A tryptophan, set among glutamates on a helix, was the most distinctive residue of the site examined here. It belonged to TsaE, a tRNA threonylcarbamoyladenosine biosynthesis protein from Pseudomonadota, and the binder was a helical miniprotein of 63 residues. Every structure and every verdict on binding below came from computation rather than experiment.

Target sequence: MMYIYHCNTQEETQNLARALSEISTLQDVWALFGTLGVGKSVFSRAFIKNITSVEDVPSPTFTLVQVYEAPNFDIYHYDLYRLKSAEEIWELNIEEAFAQAVSLVEWPEKMGPYLPRDCFKVNIVWLSQDRRRIEIEVKSEEKKNRLLKAKIKPDIIDDK

Starting binder: SEELERERQEALKASRAISRRIFDGLRRRGLVSRREAAMLKIKYKLKAYPIINELFAELEKRQ

Computed backbone of the complex, before any changes:
Amino acid sequence: MMYIYHCNTQEETQNLARALSEISTLQDVWALFGTLGVGKSVFSRAFIKNITSVEDVPSPTFTLVQVYEAPNFDIYHYDLYRLKSAEEIWELNIEEAFAQAVSLVEWPEKMGPYLPRDCFKVNIVWLSQDRRRIEIEVKSEEKKNRLLKAKIKPDIIDDK
Amino acid sequence: SEELERERQEALKASRAISRRIFDGLRRRGLVSRREAAMLKIKYKLKAYPIINELFAELEKRQ
């Protein structure tokens, strides 16, 4: 099941990220796909700032991971762009993050087979300078139901 | 060899368990925050894994 959102401004992209942060629960993995510069970090920062009290969300491109405290769970923010091999994820607390926290994963293709099959797969597609199409794929009925309860509704629901 | 690979995986698994015992223990005692304990476990494994992997690469050459 594919849920499609059209964001015509950066603020609309940020508002979607905020809405999705509010439906997040323990063990959720948000896998953020898209080309370099498409807005994965814009999405991640808005998501994290909305449910934590942090003023700054520095990019973890070189550290590969940063951890944030929210009232009900921790958030692990991964940027795997510089990951040398998929096996390096075990050094980065991936087991604990996927079991006991909410995870935002930029460049999830770097995880290879270790990316959970049942996660929120978010594809950010460049349409123009400020316009994005955000495509969210989920498999479980529980995740489908949670997406539909978010404050921002999809523009298109594609059954394939 | 299959035996050495099993031993390597056990060593890596042990390294993860040790990091949890140390740093989650310090967190439970109030000496570090949840965020600090998480980052310390990562730092520990980033040092331990190369040492273990270098050892097992050398052991594989001895076969």

That tryptophan was the target's W90. Each variant was built from the best design so far, the incumbent, and compared with it. All substitutions were in the binder. The first incumbent was the starting design, which could not be placed on the target with confidence.

## Variant 1: positions 34 and 46

Introducing R to Y at position 34 and L to V at position 46 was expected to weaken binding. Both lay in the binder's second helix, where the pair exchanged a positive charge for an aromatic ring and shortened a hydrophobic side chain. Neither design had a reliable pose, so contacts offered no explanation.

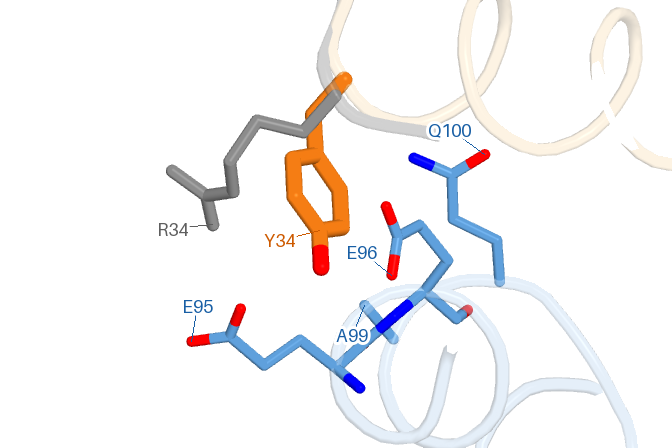
R to Y at position 34 near target E95, E96, A99 and Q100, with the old binder laid onto the new pose, the old side chain gray, the new one orange and target residues blue. Each close-up shows one of several predicted models, with close polar atoms joined by dashes; the discussion ignores those that don't recur across predictions.

## Variant 2: positions 34 and 39

According to the structural model, R to L at position 34 with M to F at position 39 decreased binding. The second helix became more hydrophobic but still found no dependable placement, and the effects of the two substitutions could not be separated.

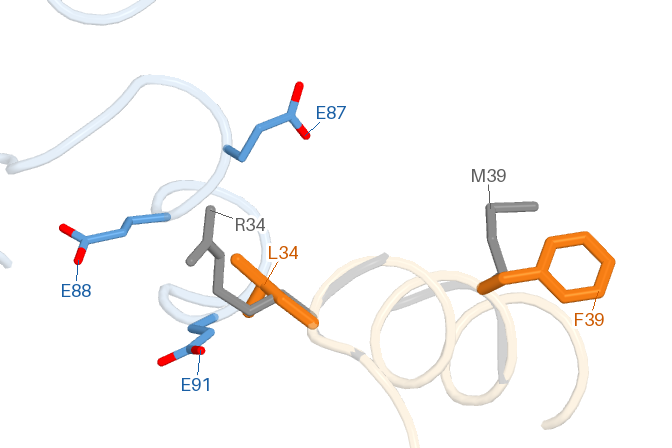
R to L at position 34 and M to F at position 39 near target E87, E88 and E91, with the old binder laid onto the new pose.

## Variant 3: position 46

The mutant with L to N at position 46 was predicted to have reduced affinity. Asparagine is polar and favors helices less than leucine does. Either property might have mattered, but the pose remained too uncertain to tell.

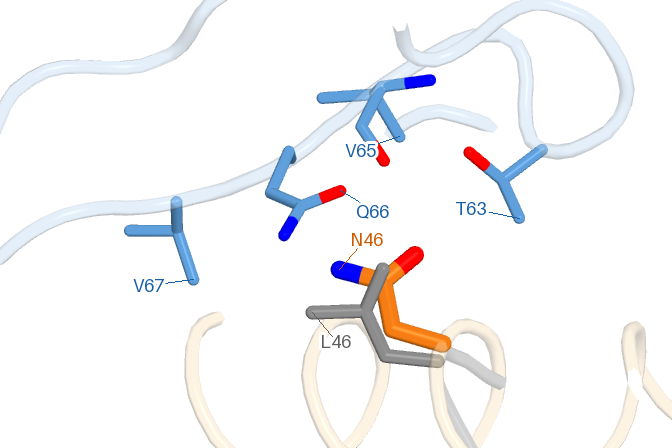
L to N at position 46 near target T63, V65, Q66 and V67, with the old binder laid onto the new pose.

## Variant 4: position 38

A to Q at position 38 probably impaired binding, by the model's estimate. A methyl group on the second helix gave way to a longer, polar side chain, with no trustworthy contacts before or after.

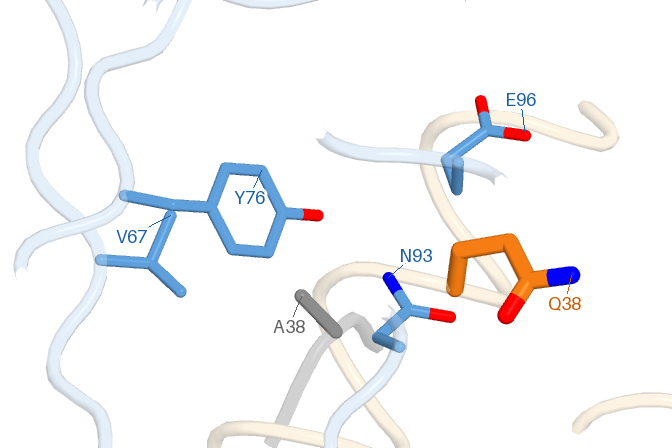
A to Q at position 38, with target V67, Y76, N93 and E96.

## Variant 5: position 42

Putting I to Y at position 42 into the binder was expected to make binding weaker. Tyrosine brought a broad ring and a hydroxyl in place of a compact hydrophobic group. The binder's location stayed unresolved, and so did the cause.

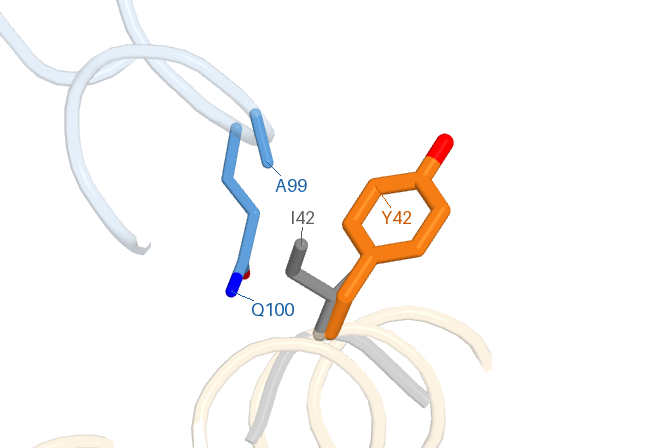
I to Y at position 42 near target A99 and Q100, with the old binder laid onto the new pose.

## Variant 6: position 39

In the model, M to Y at position 39 lowered binding to the target. As in variant 2, a rigid ring replaced flexible methionine, this time alone. That suggested a ring was unhelpful here, although no credible pose showed why.

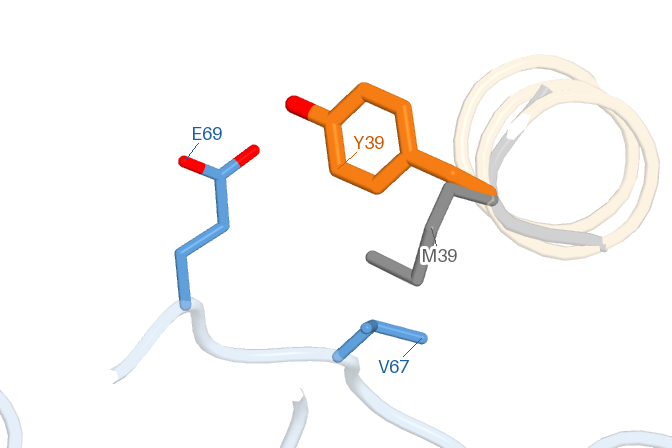
M to Y at position 39 near target V67 and E69, with the old binder laid onto the new pose.

## Variant 7: positions 45 and 46

The mutant combining K to L at position 45 with L to V at position 46 was computed to be affinity-reducing. It lost a positive charge and gained a valine, whose branching suits helices poorly. Neither change could be singled out, and the starting design remained the incumbent.

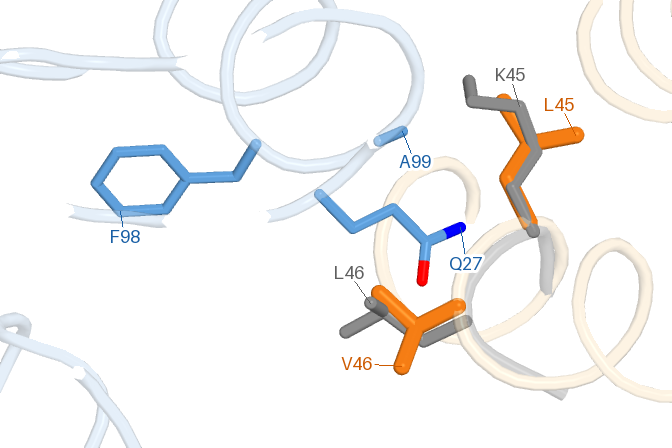
K to L at position 45 and L to V at position 46 near target Q27, F98 and A99, with the old binder laid onto the new pose.

## Variant 8: position 35

R to S at position 35 probably improved binding greatly, according to the prediction. The binder now took up a well-defined pose. Near the start of its second helix, S35 rested against V67 and E69 on a target strand and hydrogen-bonded to E69 through both backbone and side chain.

Arginine might have seemed the natural partner for a glutamate. However, the first turn of a helix exposes backbone NH groups that can donate hydrogen bonds, and a small serine plausibly let the helix come close enough to use them while adding its own hydroxyl. This variant became the incumbent.

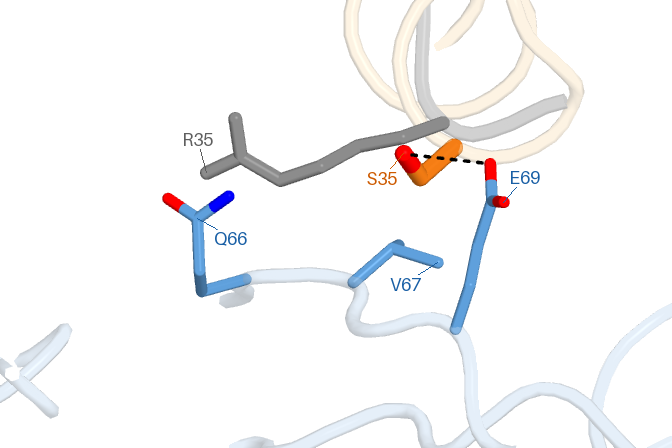
R to S at position 35, with target Q66, V67 and E69.

## Variant 9: position 31

Adding L to E at position 31 was expected to make binding much weaker. L31 lay in the loop between the binder's helices and had no persistent contact with the target, yet with glutamate there the pose became unreliable. No direct contact accounted for this. The leucine may have supported the loop, or added negative charge may have been unwelcome near an acidic surface.

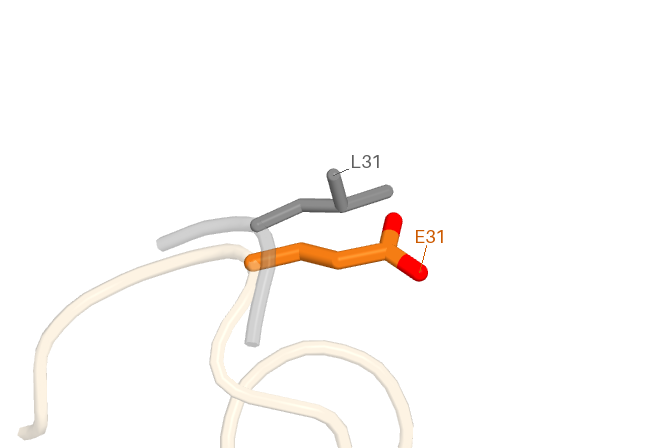
L to E at position 31, with no target residue close enough to be drawn.

## Variant 10: positions 5 and 39

According to the structural model, E to D at position 5 with M to F at position 39 sharply decreased binding. The binder's E5, in the first helix, had sat near the like charge of target E87, and aspartate kept that charge. Its M39 had lain across target V65, Q66 and V67. The variant had no convincing placement. A ring may have fitted the strand less well than pliable methionine, in keeping with variants 2 and 6, but phenylalanine was not tested alone.

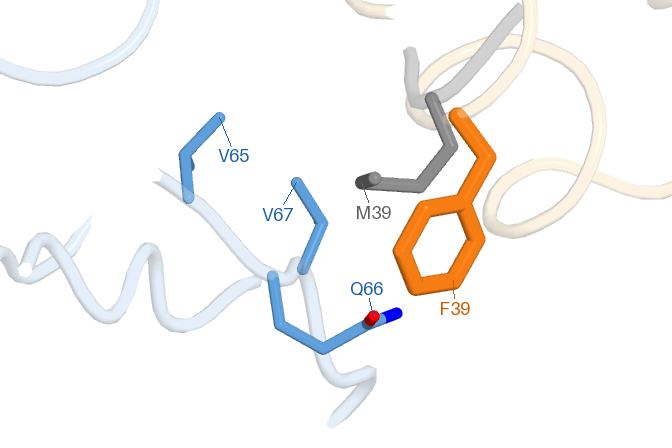
M to F at position 39 near target V65, Q66 and V67, with the variant laid onto the earlier design's pose.

## Variant 11: position 16

The mutant with R to K at position 16 was predicted to be strongly affinity-reducing. From the binder's first helix, R16 had leaned on target W90 and formed a salt bridge with E91. Lysine bridged to target E95 instead. Along the same helix, binder R8 and Q9 lost their bonds to target E87.

There were compensations: binder E5 left the vicinity of E87, R34 bonded to the backbone of target A70, and L46 touched target E91. Evidently these, and the retained charge, were not enough. Arginine's flat guanidinium group can lie against an aromatic ring while pairing with a carboxylate, which may have held the first helix in place.

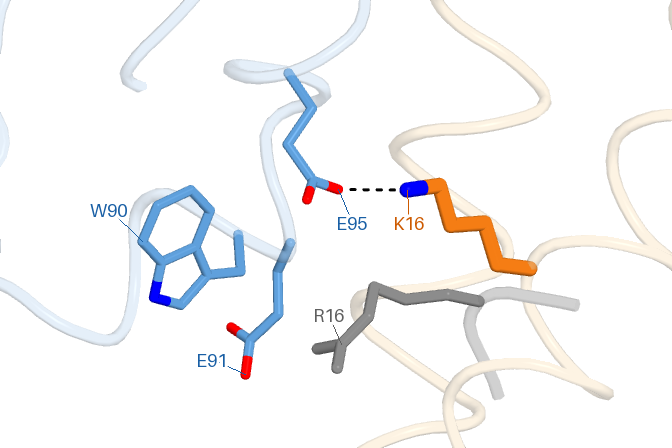
R to K at position 16, with target W90, E91 and E95.

## Variant 12: position 45

K to Q at position 45 probably impaired binding severely, in the model's assessment. The binder's K45 had lain against target E91 and hydrogen-bonded to N93, whereas glutamine kept only the contact with E91. Binder E5, R8 and Q9 again parted from target E87, while R34 gained a bond to the backbone of target A70 and Y49 met target W90. The interface appeared to have shifted, so the cost may have reflected the altered seating as much as the local change.

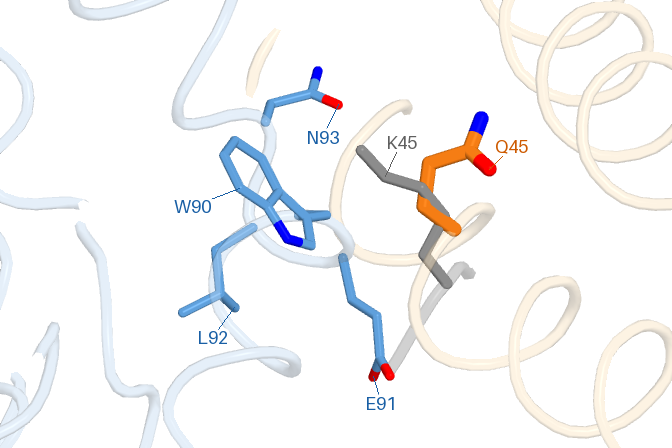
K to Q at position 45, with target W90, E91, L92 and N93.

## Variant 13: positions 34 and 41

Introducing R to T at position 34 and K to W at position 41 was expected to weaken binding greatly. The binder's R34 had held target E69 through a backbone hydrogen bond and formed a salt bridge with D74, while its K41 had paired with target E96. Without these positive charges, the model could no longer settle on a pose. Lost charge pairing was a likely cause, though the bulky tryptophan could also have contributed.

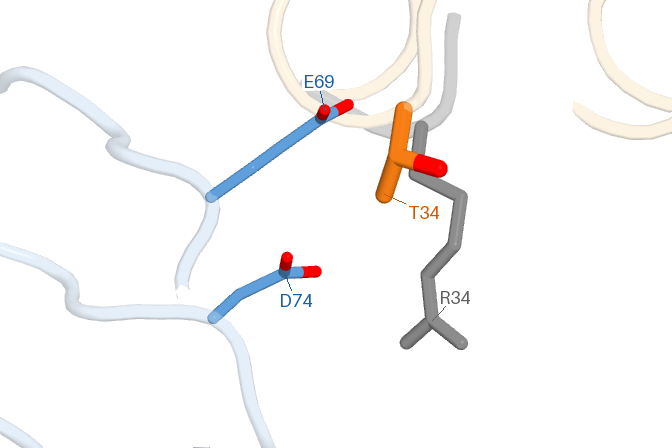
R to T at position 34, with target E69 and D74.

## Variant 14: positions 45 and 47

In the structural model, K to Q at position 45 together with K to A at position 47 increased binding. This time the binder's Q45 stayed against target E91, kept the hydrogen bond to N93 and added one to the backbone of E91, as suits an amide that can both donate and accept. A backbone hydrogen bond between binder A38 and target N93 was lost.

Position 47, also in the second helix, had no lasting target contact as either lysine or alanine. Nevertheless, it was the only difference from variant 12, so alanine made the difference when glutamine was present. Its preference for helices may have steadied the binder, but the contacts did not establish a mechanism. Both substitutions were carried forward in the new incumbent.

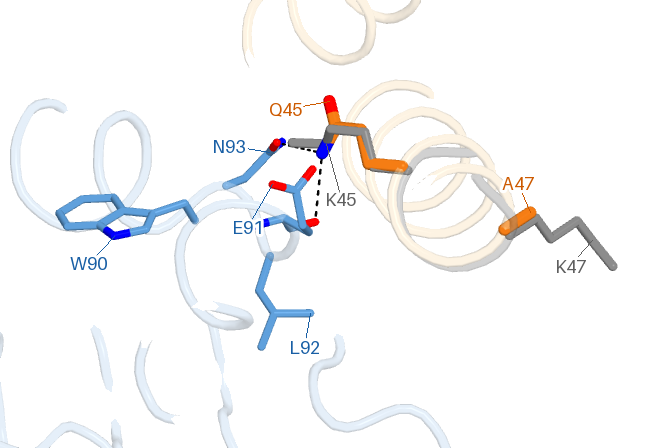
K to Q at position 45 and K to A at position 47, with target W90, E91, L92 and N93.

## Variant 15: position 34

The mutant with R to N at position 34 was classed by the prediction as affinity-reducing. Asparagine still touched target E69 and preserved the backbone hydrogen bond, but arginine's salt bridges to E69 and D74 disappeared. This single substitution suggested that the long, positive side chain added something beyond the backbone's contribution.

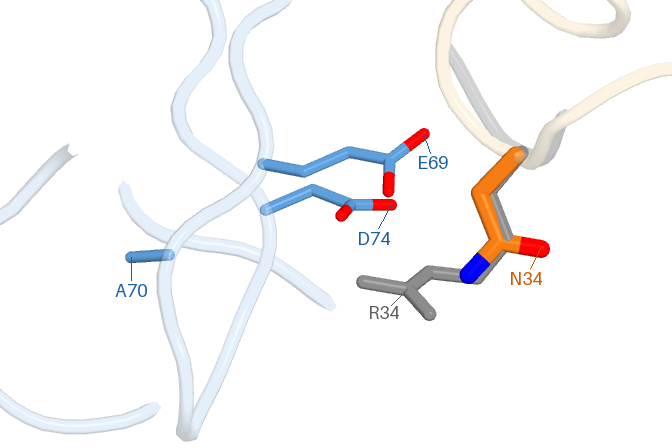
R to N at position 34, with target E69, A70 and D74.

## Variant 16: positions 33 and 34

S to P at position 33 with R to E at position 34 probably impaired binding badly, as modelled. The binder's S33, in the loop just before the second helix, had hydrogen-bonded to target E69, and proline had no donor to offer. Glutamate put a negative charge where arginine had paired with target E69 and D74. No reliable pose survived, and either change might have been responsible.

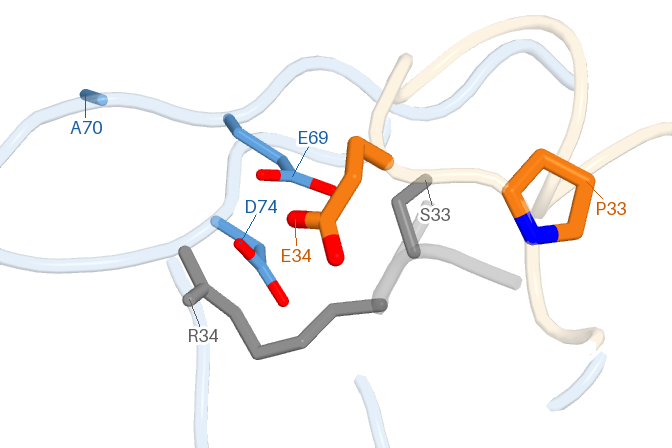
S to P at position 33 and R to E at position 34 near target E69, A70 and D74, with the variant laid onto the earlier design's pose.

## Variant 17: position 38

Adding A to F at position 38 was expected to make binding far weaker. The binder's alanine had nestled against target V67 and Y76. Phenylalanine kept those neighbors and also reached V65, N93 and E96, but binder R34 lost its hold on target E69, including the backbone hydrogen bond and salt bridge. The ring seemed to act as a wedge, gaining local contact at the expense of the anchor one turn away. A need for a small residue would also fit variant 4.

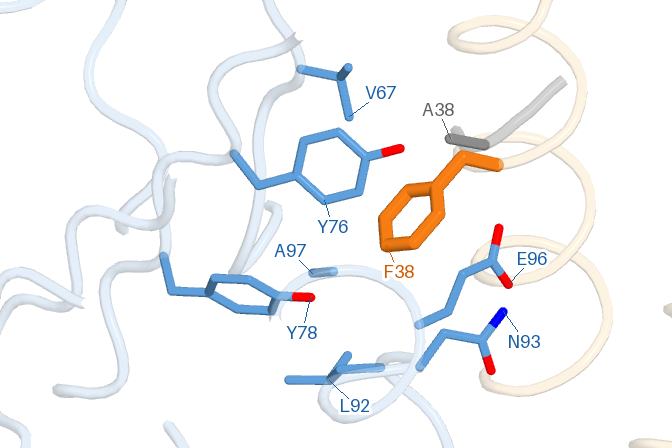
A to F at position 38, with target V67, Y76, Y78, L92, N93 and E96.

## Variant 18: positions 16 and 41

According to the structural model, R to K at position 16 with K to M at position 41 greatly decreased binding. The pair replaced the arginine that had engaged target W90 and E91 and removed the charge that had paired with target E96. The pose became uncertain. Because lysine at 16 had already fared poorly alone, the result said little about methionine at 41.

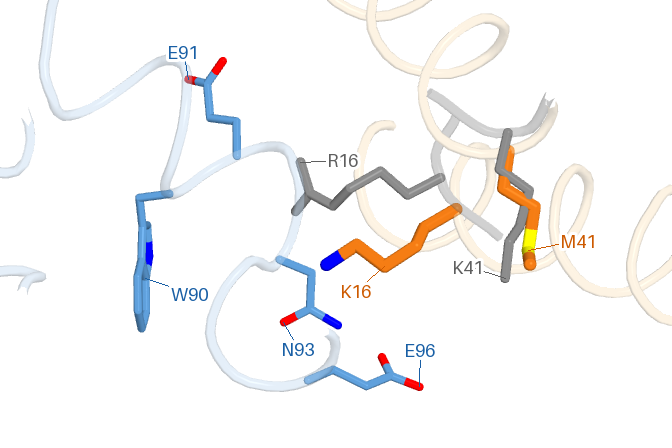
R to K at position 16 and K to M at position 41, with target W90, E91, N93 and E96.

## The final design and what the target wanted

Variant 14 was the best design overall, with a confidently modelled interface and far better predicted binding than the start. It carried R to S at position 35, K to Q at position 45 and K to A at position 47.

Final binder: SEELERERQEALKASRAISRRIFDGLRRRGLVSRSEAAMLKIKYQLAAYPIINELFAELEKRQ

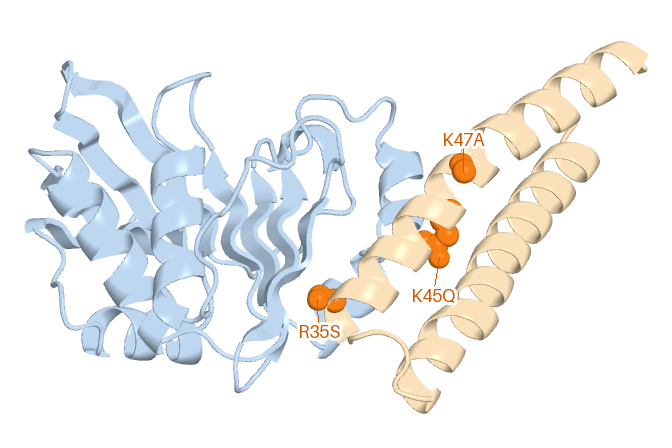
The whole final complex, with the target pale blue, the binder pale orange and the side chains that differ from the start as orange spheres.

The predictions favored a binder whose second helix began snugly against target E69. That called for a small hydrogen-bonding serine at 35, arginine at 34 to reach E69 and D74, and alanine at 38 against V67 and Y76, with the binder's S33 also bonding to E69. Further along lay a hydrophobic face: binder M39 on target V65 to V67, I42 on V65, L92 and N93, and L46 on E88 and L92. Glutamine at 45 bonded to target E91 and N93, but was favored only alongside alanine at 47.

Around this core, the predictions favored arginine at 16 against target W90 and E91. Binder R8 and Q9 met target E87, K41 paired with E96, and Y49 lay on E88 and E91, though none of these was tested alone. Binder D24 remained close to the like charge of target E96, an untested possible weakness.

The changes to avoid, as predicted, were larger side chains at 38, a return to arginine at 35, lysine at 16, loss of the positive charge at 34 and glutamate at loop position 31. On weaker evidence, the same went for rings at 39 or 42 and shorter or polar residues at 46.